The target is a DUF4286 domain-containing protein from Bacteroidota: MLIYNITTHIETQIESEWVEWMRQTYIPLMFATGKFRGATFTKVVQEAHIEGKSYSVQYTTPNKATLESFLAEDAPRLELEAQNKFGNQALSFATELELIGQAQIKEA

The starting design is a 92-residue minibinder: NLLSAAEYRRRFESARRYFEEQAKRKGLSEVAESVIEFALKFIAKILRVIAEAGPAADSEEYLRDLAFADFLVEGFARYYEERYLRPYLAAQ

Here is the predicted structure of the unmutated complex.
Amino acid sequence: MLIYNITTHIETQIESEWVEWMRQTYIPLMFATGKFRGATFTKVVQEAHIEGKSYSVQYTTPNKATLESFLAEDAPRLELEAQNKFGNQALSFATELELIGQAQIKEA
Amino acid sequence: NLLSAAEYRRRFESARRYFEEQAKRKGLSEVAESVIEFALKFIAKILRVIAEAGPAADSEEYLRDLAFADFLVEGFARYYEERYLRPYLAAQ
Repeated sequence: MLIYNITTHIETQIESEWVEWMRQTYIPLMFATGKFRGATFTKVVQEAHIEGKSYSVQYTTPNKATLESFLAEDAPRLELEAQNKFGNQALSFATELELIGQAQIKEA
Repeated sequence: NLLSAAEYRRRFESARRYFEEQAKRKGLSEVAESVIEFALKFIAKILRVIAEAGPAADSEEYLRDLAFADFLVEGFARYYEERYLRPYLAAQ
């Protein structure tokens, strides 16, 4: 299982519109590719001295081959969607993560 | 593991020069040009923030924010290199 983590930095003035667009349009388009099983959408809260806002979406995909298919077949189109909507007011980059495990607090 | 504000400034200045050189390339895609423009605007803003903060930029809280900005800039550069620069150079 891989996580395709997308970090996005946005200008503050577009935050409300960008968050709504992510929820209503972009994340659904990512799922419509059939290559991701889930998404966790989070905001960076510790950047008081930096202009703009940063967000992370962690997309879960089954394996490297599926992710490579997404990158080859779908990513350019989806990047163009974001470019057409927000131009240079937002910029994203990807980090590929391998899921090693998850842990939860045990009851005493 | 935190660098000083001066060390972060030098890293951001180096990254600015890198993207300025990329901006000179002919035939980059519209998306690649947008990546460069965004990166340059972001770097210019963070350099202005450091200059305006003066000695306050060396506080621990401030340095953590600069470390995060450094992470963003490195991510922009890596993304640009892998998605746009490498294919562009291969096509030359």

The site centres on target strands carrying His9, Leu91 and Phe93, bordered by a helix with Glu79 and Gln83 and a loop with Glu47, His49 and Ile50. The binder meets it with its second and third helices. All structures and effects here come from computation, with nothing measured by experiment. Each mutant is built from, and compared with, the best design so far, called the template.

How would you characterise the impact of Phe42Gln on the bound state? Phe42, in the binder's second helix, rests against the target's His9 and Ile50.

Result: The modelled bound state is essentially unaltered, and the template stays. Gln42 hydrogen-bonds to His9 but lets go of Ile50, so a polar contact may be making up for lost packing.

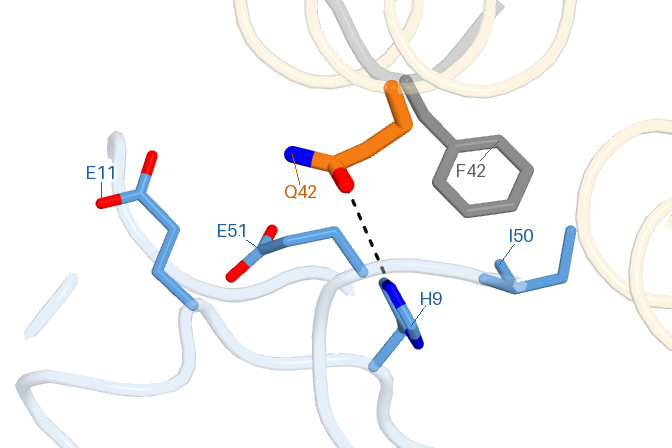
Phe42Gln, with the old side chain in gray, the new one in orange and target residues, including His9 and Ile50, in blue. In every panel, a dashed line is a polar contact in that particular model; a bond that most other predictions lack is treated as absent in the text.

Which direction does binding move with Leu72Tyr? Leu72, in the binder's third helix, lies against the target's His9 and Phe93.

Result: Downward, by prediction, so the edit is dropped. Tyr72 reaches target Thr7 and hydrogen-bonds to Ser54, but leaves His9, and other binder residues lose their hold on target Ile50. The bigger ring probably shifts how the binder sits.

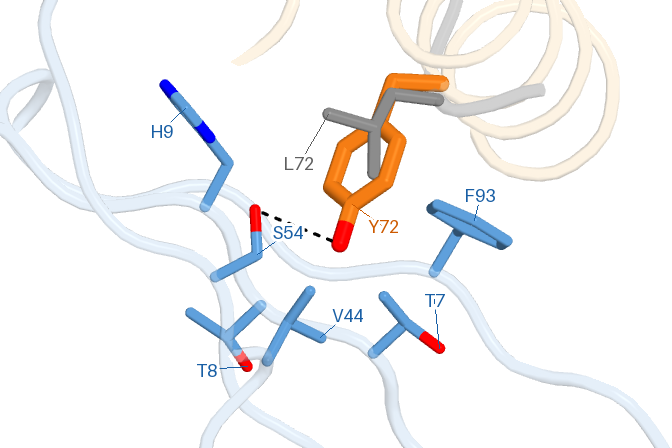
Leu72Tyr among target Thr7, His9, Ser54 and Phe93.

Rate Lys41Arg + Phe76Tyr: helps, hurts, or neutral? Binder Lys41 forms a salt bridge from the second helix to target Glu11, while Phe76, on the third, covers target Leu91 and Phe93.

Result: Predicted to hurt badly. The mutant cannot be placed reliably on the target and is set aside. Burying a hydroxyl in a nonpolar patch could be costly, but either edit may be responsible.

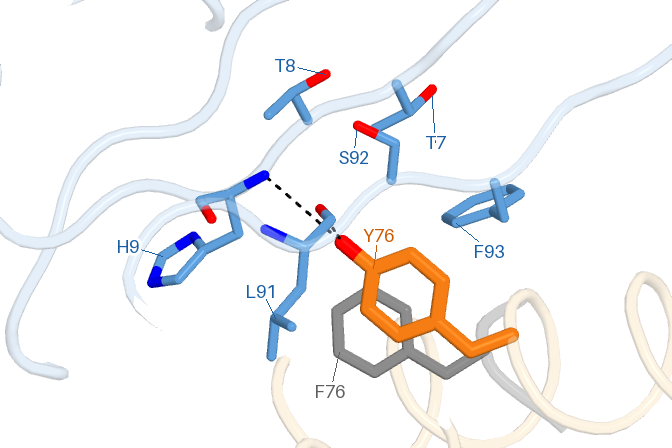
Phe76Tyr beside target His9, Leu91 and Phe93.

What does Asp65Phe do to the bound state? Binder Asp65, in the third helix, touches the target loop at Glu47, His49 and Ile50, hydrogen-bonding to both the side chain and backbone of His49.

Result: The computed bound state is strongly destabilised, and Asp65 stays. No dependable arrangement of the complex emerges. A phenyl ring cannot accept hydrogen bonds as a carboxylate does, so the binder likely loses an anchor.

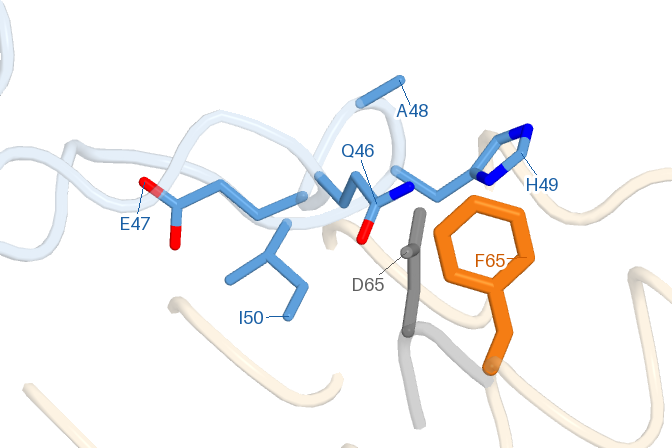
Asp65Phe overlaid on the template's pose, with target residues Gln46 to Ile50.

Which way does binding go with Tyr62Ser? Tyr62, early in the binder's third helix, leans on target His49.

Result: Nowhere; predicted binding stays about flat, and the template is unchanged. Ser62 makes no lasting contact, while binder Ile46 picks up target Ile50. The tyrosine ring appears dispensable.

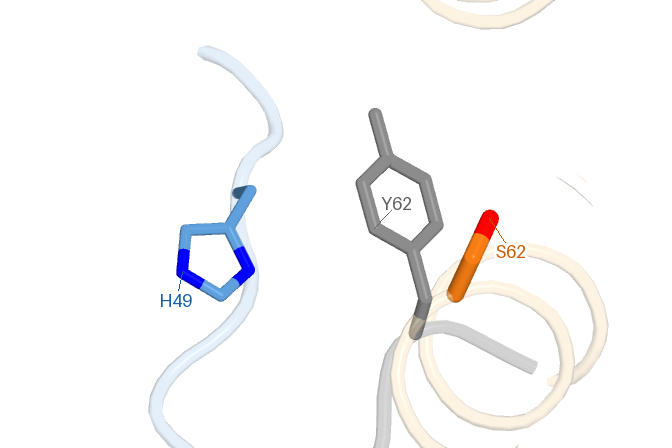
Tyr62Ser next to target His49.

Does Leu66Phe help, hurt or make no difference? Leu66 sits in the binder's third helix without any consistent contact with the target.

Result: It helps predicted binding, and this mutant becomes the template. Phe66 makes no consistent contact in this model either, so the contacts do not explain the gain.

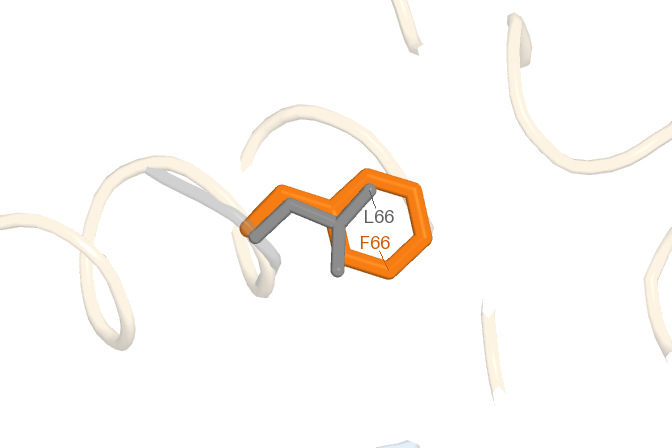
Leu66Phe, with no target residue near enough to draw.

How does the bound state respond to Ala69Tyr + Phe76Leu? Both are in the binder's third helix, where Ala69 grazes target Ile50 and Phe76 meets target Leu91 and Phe93.

Result: It is greatly destabilised in the model, and neither edit is kept. Tyr69 hydrogen-bonds to the backbone of target His49 and Ile50, and Leu76 retains its partners, but binder Phe38 loses target Asn88, Gln89 and Ala90. More bulk at one position and less at the other may tilt the binder.

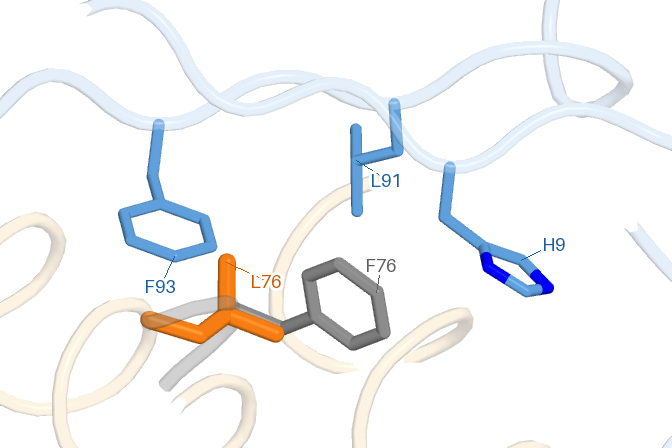
Phe76Leu with target His9, Leu91 and Phe93.

Where does Glu61Ala take binding? Glu61, near the start of the binder's third helix, sits against target His49.

Result: Predicted binding holds roughly level, so Glu61 remains. Ala61 only skims target Glu47 and His49, while binder Phe66 now meets target Ile50. The glutamate seems to contribute little overall.

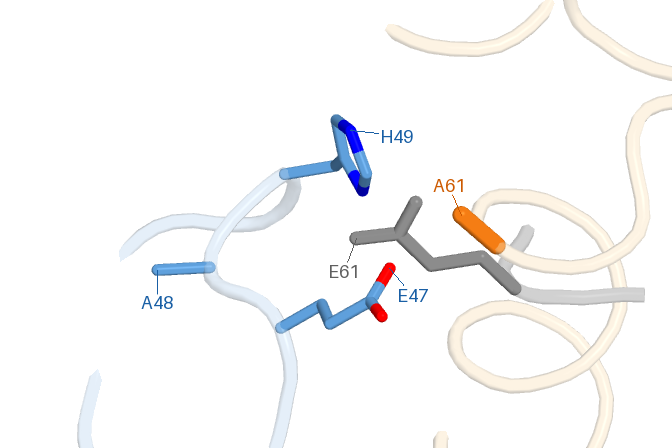
Glu61Ala alongside target Glu47, Ala48 and His49.

Is Ala69Val + Gly75Trp helpful, harmful or neutral? These small residues of the binder's third helix just brush target Ile50 and Phe93, respectively.

Result: Very harmful, as computed, and the pair is discarded. The binder has no well-defined placement. Both edits add volume where there may be little room, though their effects cannot be separated here.

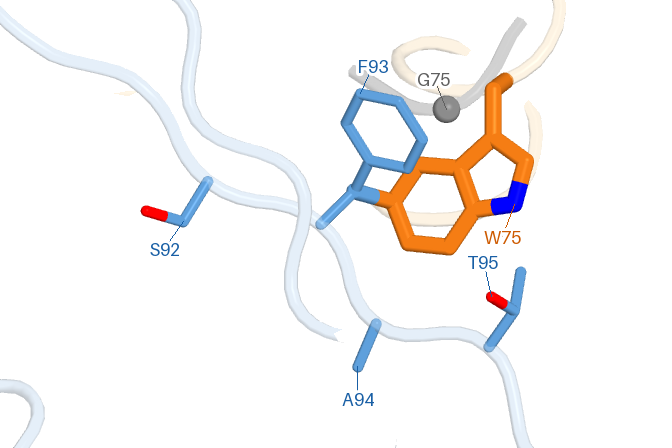
Gly75Trp by target residues Ser92 to Thr95.

What is the impact of Lys45Ile + Ile46Lys on the bound state? In the template's second helix, Lys45 forms a salt bridge with target Glu51, and Ile46 lightly touches target Ile50.

Result: The predicted bound state is severely destabilised, and the template stands. The model offers no trustworthy contacts to inspect. Losing the salt bridge, putting a charge beside nonpolar Ile50, or both could account for it.

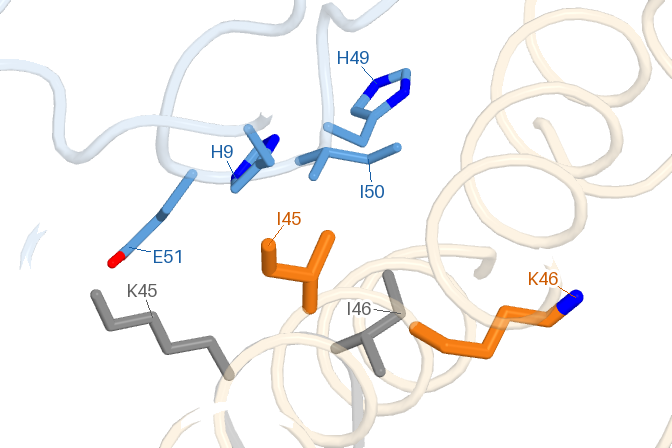
Lys45Ile + Ile46Lys superimposed on the template's pose, near target His49, Ile50 and Glu51.

Which direction does binding move with Leu72Thr? Binder Leu72 spans target His9 and Phe93 on the strands.

Result: Sharply downward in the prediction, with no settled binding geometry, so Leu72 stays. Threonine is shorter, more polar and less suited to a helix. Since tyrosine also fares worse, this spot seems to suit a medium-sized hydrophobic side chain.

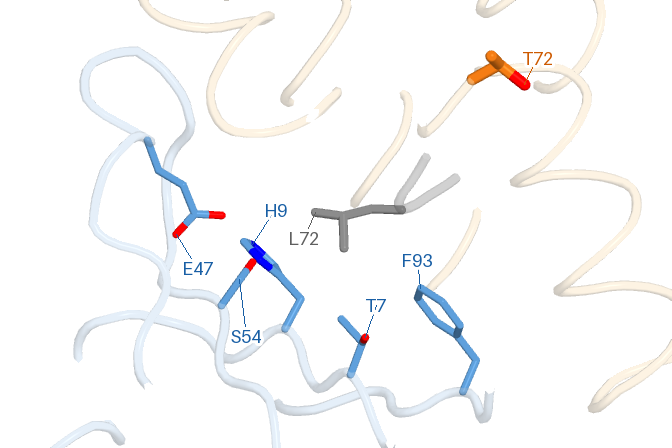
Leu72Thr laid over the template's pose, with target Thr7, His9, Ser54 and Phe93.

Rate Asp65Glu: helps, hurts, or neutral? In the current template, binder Asp65 hydrogen-bonds to the backbone of target Ala48 and His49, and to the His49 side chain.

Result: Predicted to help, and it joins Leu66Phe in the template. Glu65 keeps the side-chain bond, while its backbone partners become His49 and Ile50. Binder Tyr62 also gains a hydrogen bond to His49. The longer acid probably fits the loop better, even though binder Glu61 now lies near the like charge of target Glu47.

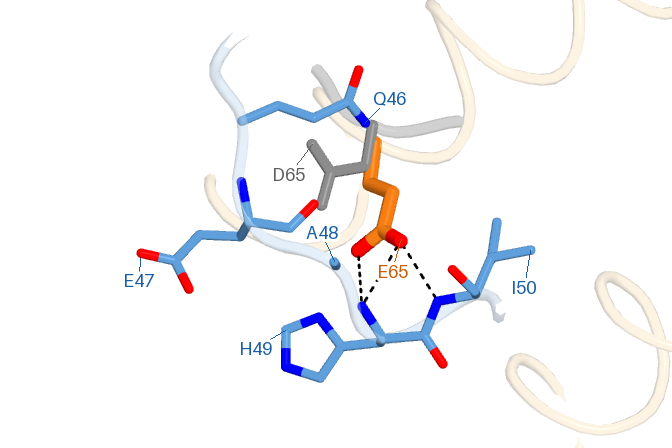
Asp65Glu with target residues Gln46 to Ile50.

How does Ile46Leu + Glu65Ile affect the bound state? Binder Ile46 now rests on target Ile50, and binder Glu65 hydrogen-bonds to the same loop.

Result: The modelled bound state is heavily destabilised, its geometry is uncertain, and both edits are dropped. Losing the carboxylate is the likelier cause, given Asp65Phe, although Ile46Leu is not tested alone.

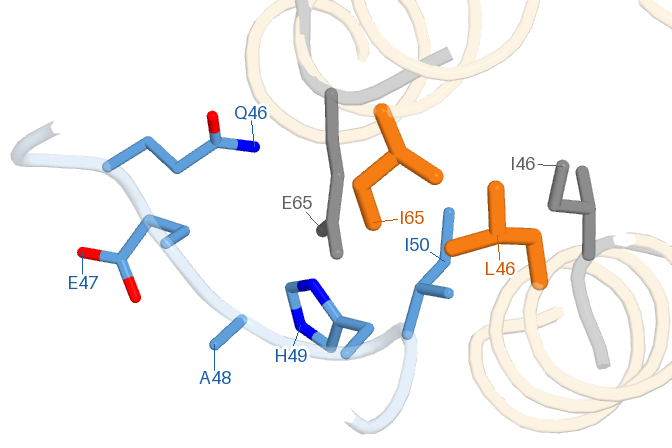
Ile46Leu + Glu65Ile overlaid on the template's pose, beside target residues Gln46 to Ile50.

Which way does Phe68Val move binding? Phe68, in the binder's third helix, lies across target Val44, Gln46 and Ser54.

Result: Downward, as modelled, so Phe68 is retained. Val68 keeps only a glancing contact with Gln46, and hydrogen bonds from binder Glu37 and Tyr62 disappear. Valine is probably too short to cover this patch.

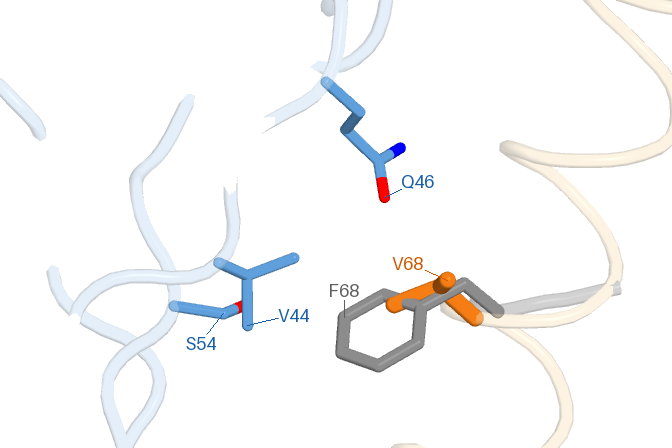
Phe68Val facing target Val44, Gln46 and Ser54.

Does Gly75Met help, hurt or do neither? Binder Gly75, which has no side chain, makes only faint contact with target Phe93.

Result: It hurts predicted binding greatly, and Gly75 stays. No convincing complex forms in the model. Together with the earlier mutant containing Gly75Trp, this suggests that glycine leaves room for the target's ring.

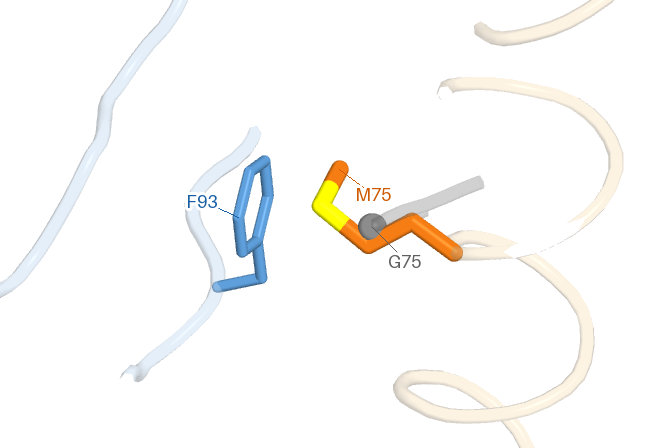
Gly75Met superimposed on the template's pose, next to target Phe93.

How would you describe the bound state after Phe42Leu? Binder Phe42 still contacts target His9 and Ile50.

Result: It is computed to be much the same, and the template keeps Phe42. Leu42 holds only His9. Binder Phe76 gains target His9 and Ser92, while binder Leu72 and Tyr79 lose target Phe93. As with glutamine, the position appears to manage without an aromatic ring.

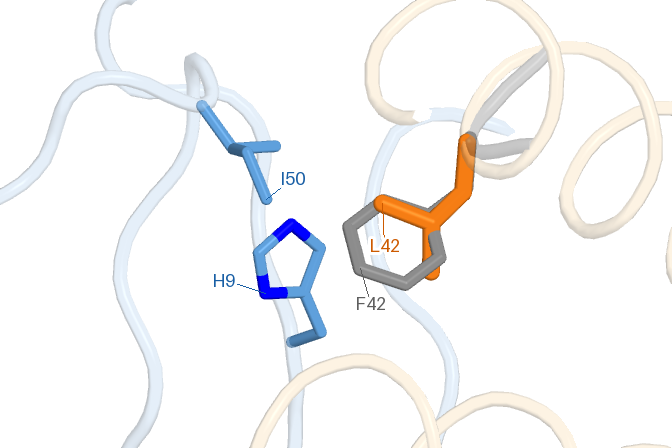
Phe42Leu with target His9 and Ile50.

Where does binding go with Phe38Gly + Tyr79Gln? Binder Phe38, in the second helix, touches target His9 and the stretch from Asn88 to Leu91. Binder Tyr79, in the third, hydrogen-bonds to target Glu79 and lies against Leu91 and Phe93.

Result: Upward, by prediction, and both edits enter the template. Gly38 hardly reaches the target, but binder Ser34 and Lys41 gain hydrogen bonds to target Asn88 as binder Glu37 loses its own. Gln79 stays on target Phe93 and bonds to the backbone of Ala94. Shedding bulk may let the helices settle into new polar contacts, though neither edit can be credited alone.

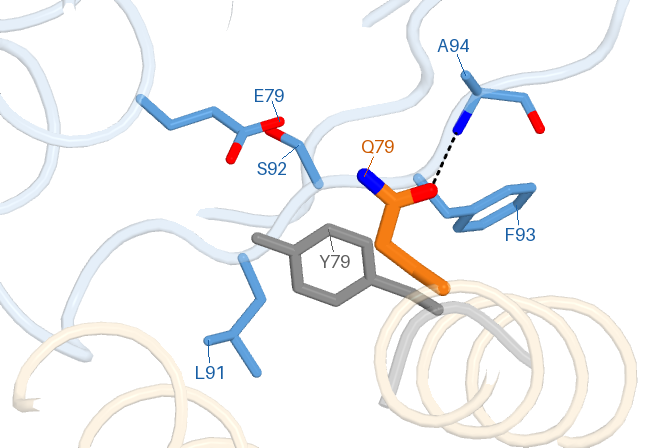
Tyr79Gln among target Glu79, Leu91, Phe93 and Ala94.

Is Lys45Asn + Arg83Val helpful, harmful or neutral? Binder Lys45 now forms salt bridges with target Glu11 and Glu51, and Arg83, in the binder's third helix, pairs with target Glu79.

Result: About neutral in the prediction, so the template is unchanged. These salt bridges vanish, while binder Glu37 regains its hydrogen bond to target Asn88. The charge pairs may be worth little because water competes for them.

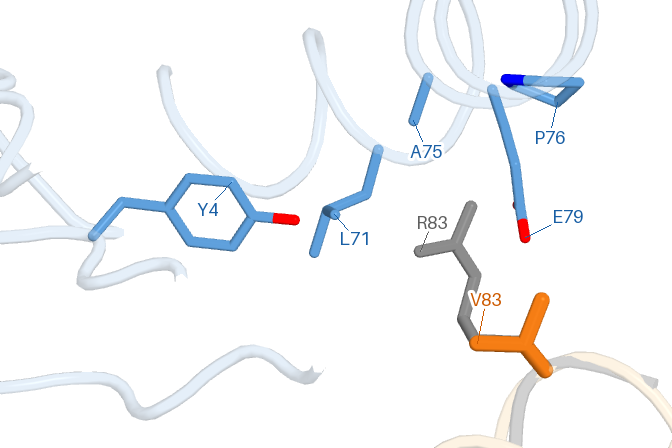
Arg83Val near target Tyr4, Pro76 and Glu79.

The best design overall carries Phe38Gly + Asp65Glu + Leu66Phe + Tyr79Gln and is predicted to bind far better than the start, in a confidently modelled complex: NLLSAAEYRRRFESARRYFEEQAKRKGLSEVAESVIEGALKFIAKILRVIAEAGPAADSEEYLREFAFADFLVEGFARQYEERYLRPYLAAQ

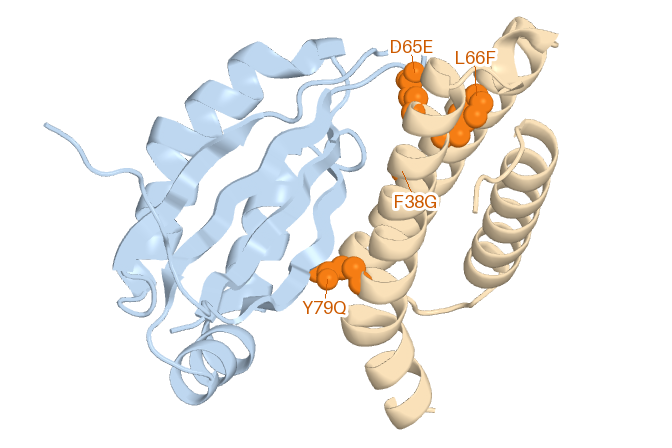
The whole final complex, with the target in pale blue, the binder in pale orange and side chains that differ from the start as orange spheres.

So what does this target want? At its His49 and Ile50 loop, the predictions favour a carboxylate from binder position 65, with glutamate ahead of aspartate. Over its strands, they favour hydrophobic side chains of matching size: phenylalanine at binder position 68 and leucine at 72, with glycine at 75 beside target Phe93. They also favour phenylalanine at 66, for unclear reasons, and glycine at 38 together with glutamine at 79. Binder positions 42, 61 and 62 tolerate the replacements tried, as do 45 and 83 when changed together to asparagine and valine.

The predictions argue against a nonpolar residue at binder position 65, bulk at 75, a short side chain at 68, and tyrosine or threonine at 72. The binder's Lys41, Ile46, Ala69 and Phe76 are safest left alone, although the evidence against changing them comes only from paired edits.